A binder for this site on a PIN domain-containing protein from Alphaproteobacteria had to deal with mixed chemistry. The largely helical surface set leucines, alanines and aromatic rings beside charged side chains and exposed backbone. Covering nonpolar groups generally pays, whereas stripping water from polar ones is costly unless they find new partners.

Target sequence: MRRSWQKRADIMIAIDTNIVVRYLTGDHPEQSNRARSIVNEQPVFVAVTIALETEWVLRSAYGYSRFESASALRAFCGLPTVNVEDADCIAEALDLVEKSMDFGDALHLTRTAHCDGFVTFDRKLVKTAQAAGRRSVGEA

The starting design, an 85-residue minibinder: QVDIDEFLKNPYYKEGLEKLFPEISEKELKEAVEVLLKLAEENGVEPSGADVFLFLFQLALNKKIKTKEELIKQIKENFKSRFIQ

Structure prediction before any mutation:
Amino acid sequence: MRRSWQKRADIMIAIDTNIVVRYLTGDHPEQSNRARSIVNEQPVFVAVTIALETEWVLRSAYGYSRFESASALRAFCGLPTVNVEDADCIAEALDLVEKSMDFGDALHLTRTAHCDGFVTFDRKLVKTAQAAGRRSVGEA
Amino acid sequence: QVDIDEFLKNPYYKEGLEKLFPEISEKELKEAVEVLLKLAEENGVEPSGADVFLFLFQLALNKKIKTKEELIKQIKENFKSRFIQ
């Protein structure tokens, strides 16, 4: 760490979706450079809701495929300074995306794994989840 | 510093790299990553595996890179912007 205040502190700075998106896309020279500096120079924290929103923004606003958005998010969460809320659930959700599950759905499932089951009106989700070995997911 | 063989075999990066660079063999990709890591060493930076993957990801999204030679060119042209500034 090169900044003096970082030497004295257990500092962890929360970052919002736009910081993550600027880091990942590089689409705004000034803000992307600033986002890179923030992430590289100190510990940062990403809330689970920020991770969810980031995946959606990359797909909807930047045209990334679901695989591209998931891959970028996985690598971002693996950066040495990046601390993620509920990291195990997010990692497992990203694994489910590789099995063709929507990231939002996957995250809902992994965050509720402590429950006896998961019910939904979405028949595609039920089929996908059961194909991925999630037998406790059922049709409402 | 990144272990190149572990990086290329890491299941979280391997499929992505294959999709981003379908026309570049694993051996060729290894050679390109070796150039990147040598540049990092020469400039006193130590990128993580995630840093390396995201750099390559961003290069592939900006243009279609079909050969090792073009990948190495793009690595060299974009290294300082990504890692020094």

All structures and outcomes here were computed rather than measured, with each effect judged by comparing predicted interfaces. Every variant was made from the best design at that point, the incumbent.

A50Y in the binder likely made it poorer than the starting design. A50, in binder helix 4, had rested its methyl group against target A75 and L79. With tyrosine there, no reliable binding arrangement emerged, so the ring's contacts were unknown. The space was plausibly too small for it, and alanine stayed.

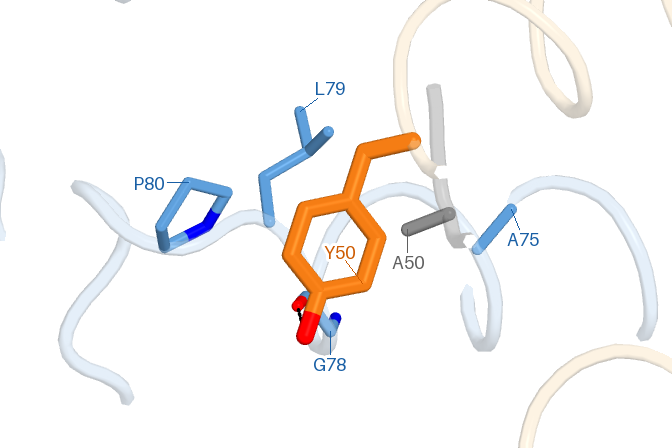
A50Y near target A75, G78, L79 and P80, with the old side chain in gray, the new one in orange and target residues in blue. Each close-up shows one of several predicted models, with close polar atoms joined by dashes; the description keeps to bonds found in a majority of the models.

In terms of predicted binding, Q58V was a step backward. Q58, also in helix 4, had hydrogen-bonded to the backbone of target Y23 and L24, and the variant could not be placed with confidence. Valine is shorter and has no amide, so it presumably left those backbone groups without a partner. Glutamine was retained.

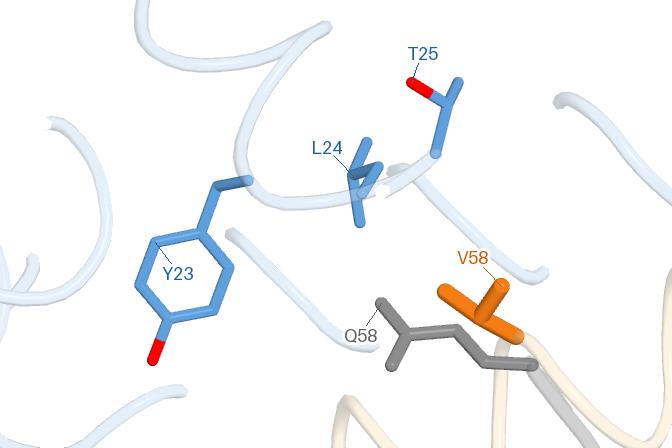
Q58V beside target Y23, L24 and T25.

By the model's reckoning, the L54M + R82M variant was a weaker binder than the incumbent. L54, in helix 4, had lain against target L24, A75 and L79. R82, in helix 5, had hydrogen-bonded to target Y23 and leaned on target R36 despite their like charges. The new complex was uncertain. Either the loss of leucine's branched shape or that of arginine's hydrogen bond could have been responsible, and neither change was kept.

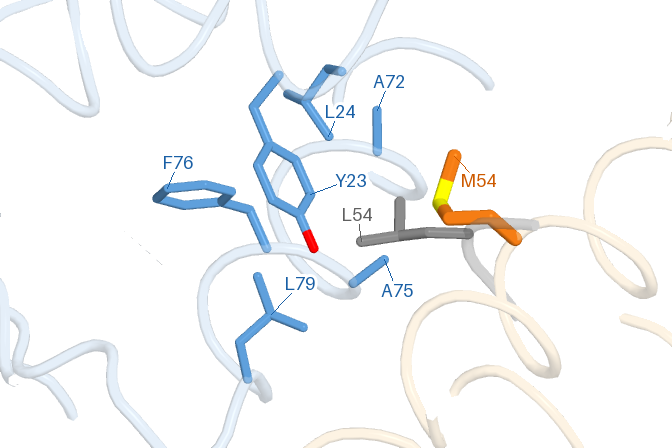
L54M among target Y23, L24, A72, A75, F76 and L79.

L61K likely gave a far better binder than the incumbent. In helix 4, L61 had touched target Y64. Lysine preserved that contact, lay along target E68 as well, and formed a salt bridge with it. Its two-part chemistry appeared to suit the spot, offering a hydrocarbon stem to the aromatic ring and a positive tip to the carboxylate. This variant became the incumbent.

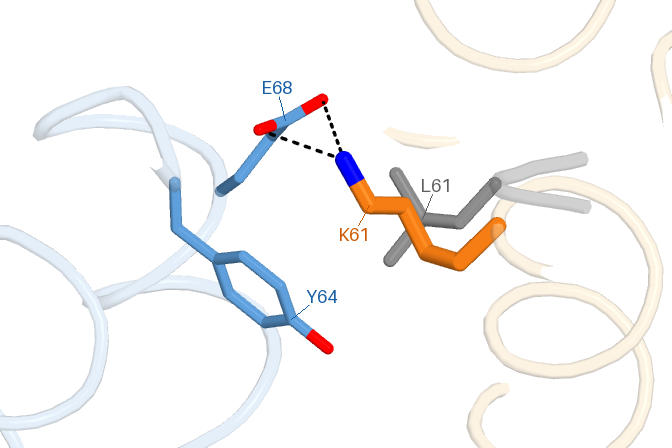
L61K with target Y64 and E68.

For predicted binding, R82L + Q85I was a large step backward. Binder R82 had engaged target Y23 and R36, and the terminal Q85 had grazed target S37, but neither replacement held a lasting contact. The binder shifted, bringing its Y12 against target G78 and its Y13 against target A75. Meanwhile binder L54 left target L79, binder F57 left target A72, and binder Q58 lost its bond to the target Y23 backbone. This suggested that the binder's C-terminal region helped to position helix 4. The pair was dropped.

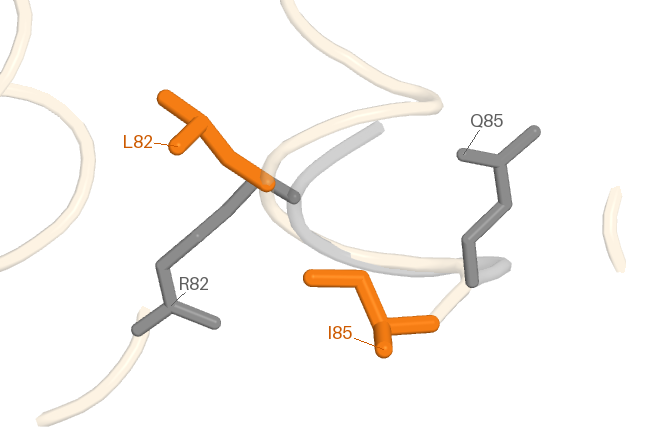
R82L + Q85I, with the old binder laid onto the new pose and no target residue near enough to draw.

The model rated the K19Q + L54M variant a far weaker binder than the incumbent. K19, in helix 2, had lain against target F67, while L54 had nestled among target L24, A72, A75, F76 and L79. No dependable pose remained, and the incumbent stood. Both variants carrying M54 had now lost, which cast suspicion on the more flexible methionine, although it was never tested alone.

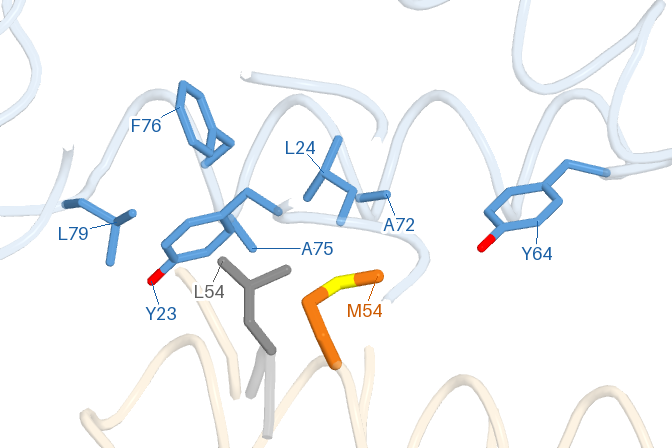
L54M amid target Y23, L24, Y64, A72, A75, F76 and L79.

R82F left the binder likely on par with the incumbent. Phenylalanine gave up the hydrogen bond to target Y23 but stayed against target R36, which gained a hydrogen bond from the backbone of binder S81. An aromatic ring can lie beside arginine without charge repulsion, so gains and losses may have cancelled. The incumbent kept R82.

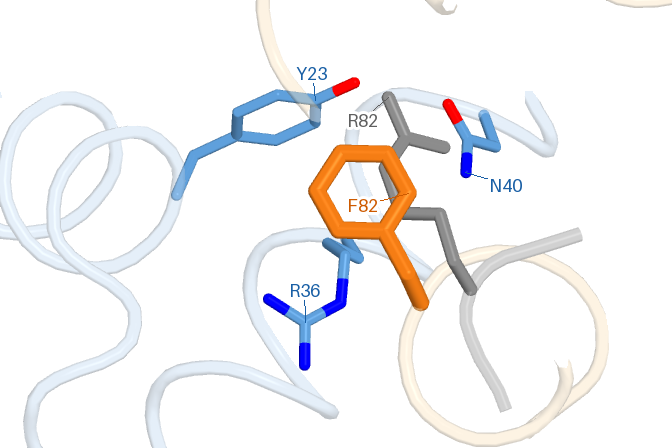
R82F near target Y23, R36 and N40.

In terms of modelled binding, L54K was a major setback. Of leucine's nonpolar contacts with target L24, A72, A75, F76 and L79, lysine retained only A75. It hydrogen-bonded to the target L24 backbone instead, and the binder sat differently. The cost of burying a charge in this oily patch was the probable cause, and leucine stayed.

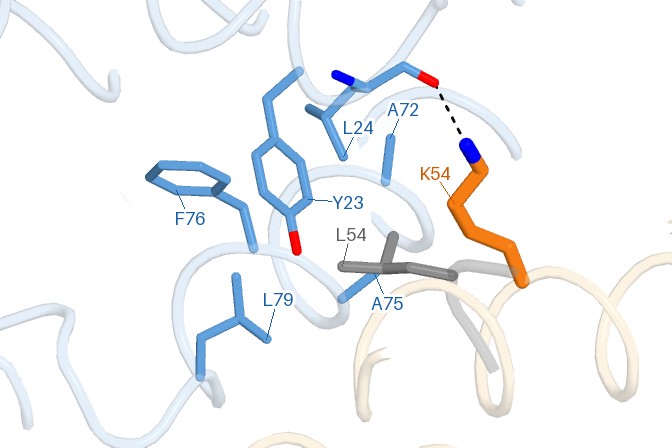
L54K among target Y23, L24, A72, A75, F76 and L79.

As computed, the A50Y + N62G variant was a far weaker binder than the incumbent. Binder A50 had contacted target A75 and L79, whereas binder N62 had only brushed target T25. The variant found no convincing placement and was discarded. Tyrosine had already been unfavorable alone, and glycine may also have loosened helix 4, but their shares could not be separated.

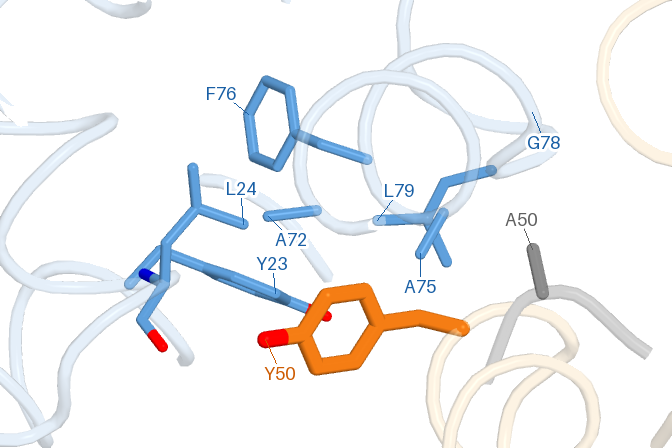
A50Y with nearby target residues, including A75, G78 and L79.

D51H + Q85N likely made a better binder than the incumbent. In helix 4, D51 had touched target L79. Histidine kept that contact, extended it to target P80 and hydrogen-bonded to target N40, as a flat ring with polar nitrogens is equipped to do. Binder N85 skimmed target N33, R36 and S37, where glutamine had skimmed only S37. Hydrogen bonds also appeared between the binder S81 backbone and target R36, and between binder R82 and the target G26 backbone. Histidine offered the more visible explanation, but neither change was isolated. Both entered the new incumbent.

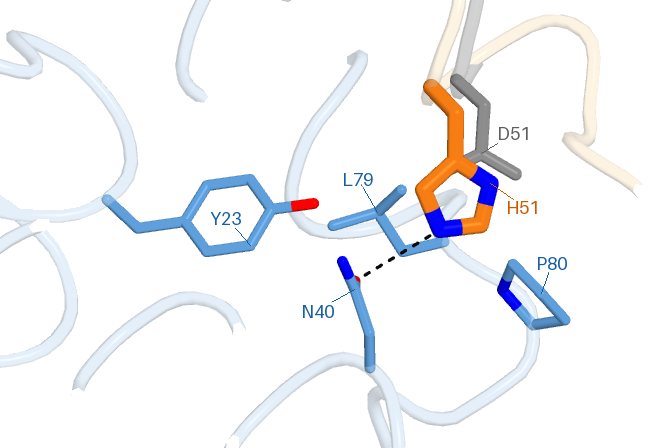
D51H beside target Y23, N40, L79 and P80.

In predicted binding, Y12F + S81E fell far behind the incumbent. Y12, in a binder loop, had rested on target R74. Phenylalanine kept that contact, bonded to R74 through its backbone and reached target C77, G78, A87, I90, A91 and L94. In helix 5, E81 lost serine's backbone bond to target R36 and found no stable partner. The wider contacts of F12 belonged to a different pose, so they probably came at the expense of the established fit. Neither change was adopted.

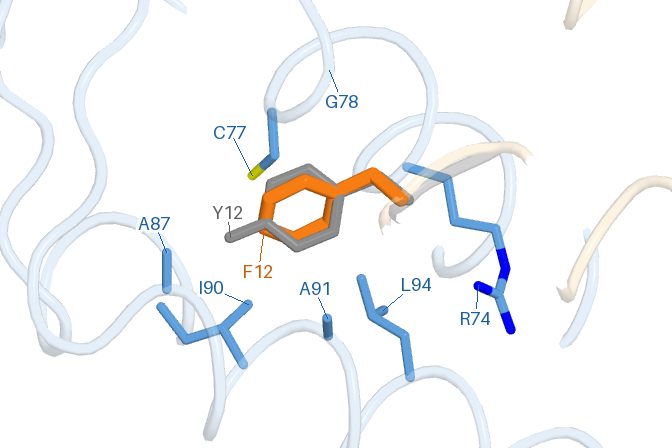
Y12F near target R74, C77, G78, A87, I90, A91 and L94, with the old binder laid onto the new pose.

By the model's reckoning, the G16M + R82F variant was a stronger binder than the incumbent. G16, in helix 2, had scarcely reached target F67, whereas methionine spread across F67, E68 and S71. F82 exchanged arginine's bond to the target G26 backbone for packing against target Y23 and R36. Helix 4 adjusted too: A50 met target A75, Q58 moved its packing from target L24 to G26, and N62 bonded to the target T25 backbone. Binder S48 let go of target P80. Since R82F alone had been neutral, methionine filling a gap was an attractive explanation, although that earlier comparison used a different background. Both changes were carried forward.

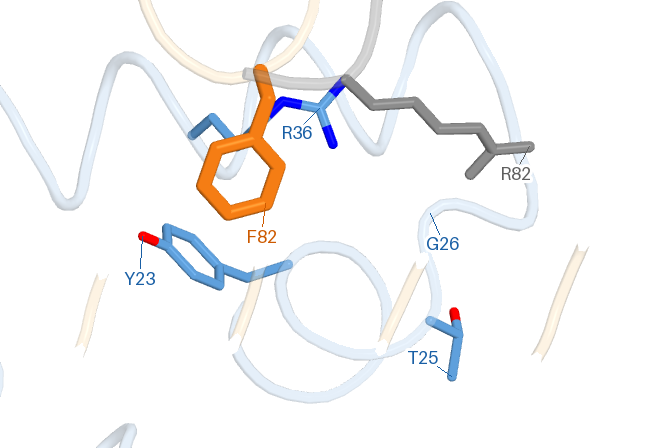
R82F with target Y23, T25, G26 and R36.

L54F likely produced a far poorer binder than the incumbent. The ring retained leucine's contacts with target L24, A72, A75 and F76 but lost L79. Along the same helix, binder A50, Q58 and K61 ceased to pack against target A75, G26 and E68, respectively. The extra bulk seemed to prop helix 4 away from the surface, implying that nonpolar character alone was not enough here. Leucine remained.

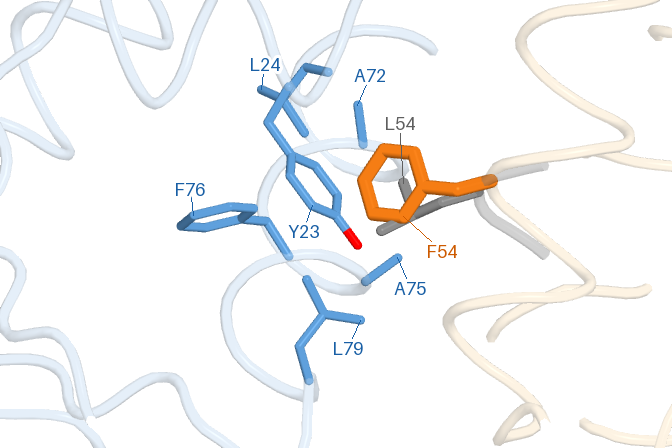
L54F among target Y23, L24, A72, A75, F76 and L79.

In terms of expected binding, F57R + F82N was a large step backward. F57, in helix 4, had covered target Y64, E68 and A72, and binder F82 had covered target Y23 and R36. No trustworthy complex was obtained. Although arginine might in principle have paired with target E68, replacing both rings with polar groups probably sacrificed too much packing. The loss could not be assigned to either change alone, and both rings stayed.

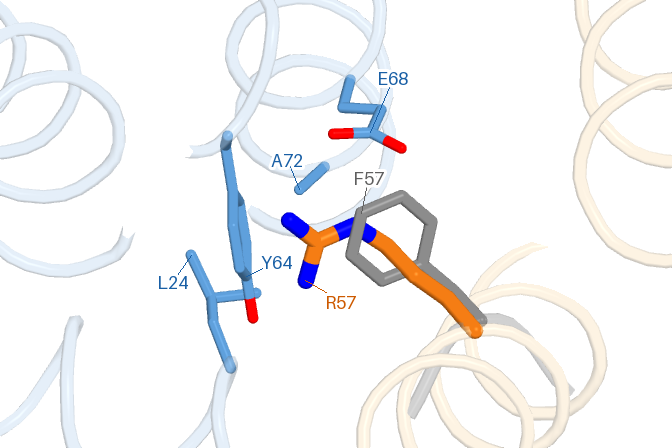
F57R near target L24, Y64, E68 and A72, with the variant laid onto the earlier design's pose.

The model judged the M16V + F83I variant a weaker binder than the incumbent. Valine held methionine's contacts with target F67 and S71 but no longer reached E68. In helix 5, I83 touched target W5, where F83 had lacked a regular partner. Valine's shorter reach or lower helix propensity may have mattered, as may some role of F83 within the binder. The pair was set aside.

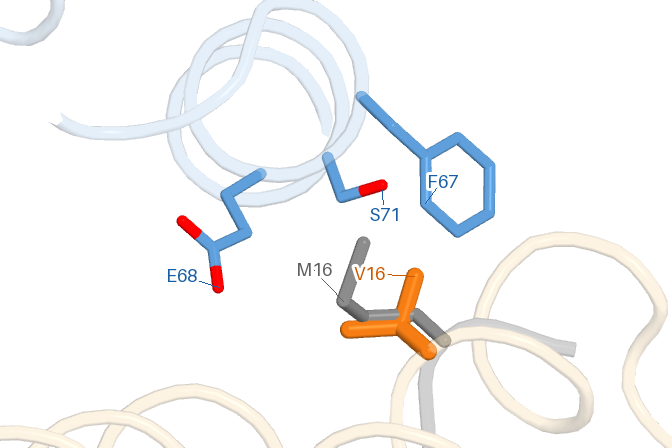
M16V beside target F67, E68 and S71.

With P47V + N85Q, the binder was likely on par with the incumbent. Loop position 47 made no persistent target contact as either residue. Binder N85 by now lay against target S37 and hydrogen-bonded to it, while Q85 bonded to S37 through its own backbone instead. These peripheral changes seemed to be tolerated, but the incumbent was kept.

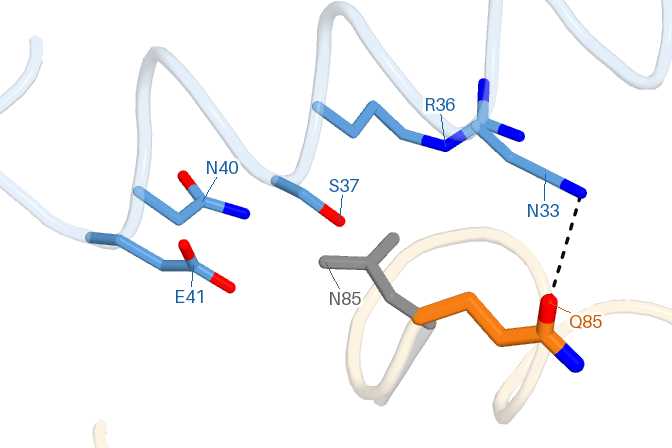
N85Q near target N33, R36, S37, N40 and E41.

For predicted binding, S81Q was neither a gain nor a loss. The binder's serine had hydrogen-bonded to target N33 and R36 through its side chain, and to R36 through its backbone. Glutamine preserved only the backbone bond. The side-chain bonds may have been worth little in competition with water. Serine stayed.

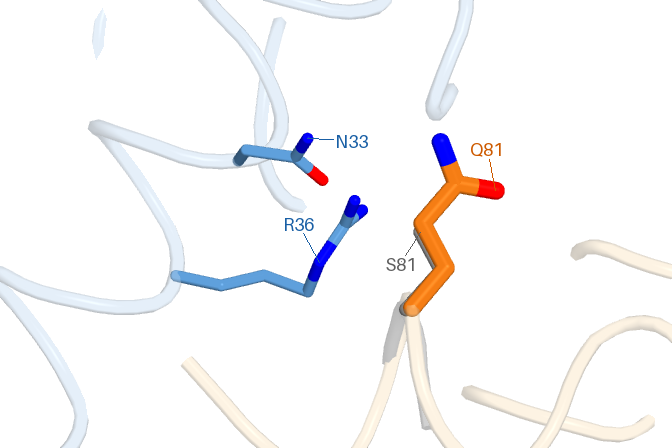
S81Q with target N33 and R36.

The best design overall carried G16M + D51H + L61K + R82F + Q85N. It was predicted to bind far better than the start, through a confidently modelled interface.

Final sequence: QVDIDEFLKNPYYKEMLEKLFPEISEKELKEAVEVLLKLAEENGVEPSGAHVFLFLFQLAKNKKIKTKEELIKQIKENFKSFFIN

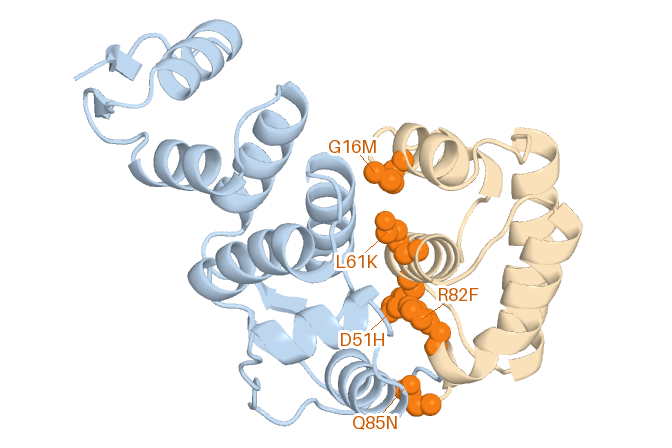
The whole final complex, with the target in pale blue, the binder in pale orange and the side chains that differ from the start as orange spheres.

Taken together, the predictions favored a binder that seated helix 4 closely on the target's nonpolar patch of L24, A72, A75, F76 and L79. That meant a small residue at binder position 50 and leucine at 54, with the rings of F53 and F57 alongside, although F53 was never varied. Around this center they favored side chains that combined packing with a polar bond: binder Q58 at the backbone of target Y23 and L24, binder K61 at target Y64 and E68, and binder H51 at target N40, L79 and P80. The flanks were best served by a long nonpolar side chain at binder position 16, facing target F67, and an aromatic ring at 82, facing target Y23 and R36. The gains involving 16, 51 and 82 came only from paired changes, and arginine had done as well as phenylalanine at 82 in a direct comparison.

The predictions argued against bulk at binder position 50, a charge or an aromatic ring at 54, and loss of the amide at 58. Less directly, they disfavored methionine at 54 and the joint replacement of the rings at 57 and 82 with polar groups. Every variant seen to move the binder to another pose was predicted to bind far worse, even when it made new contacts.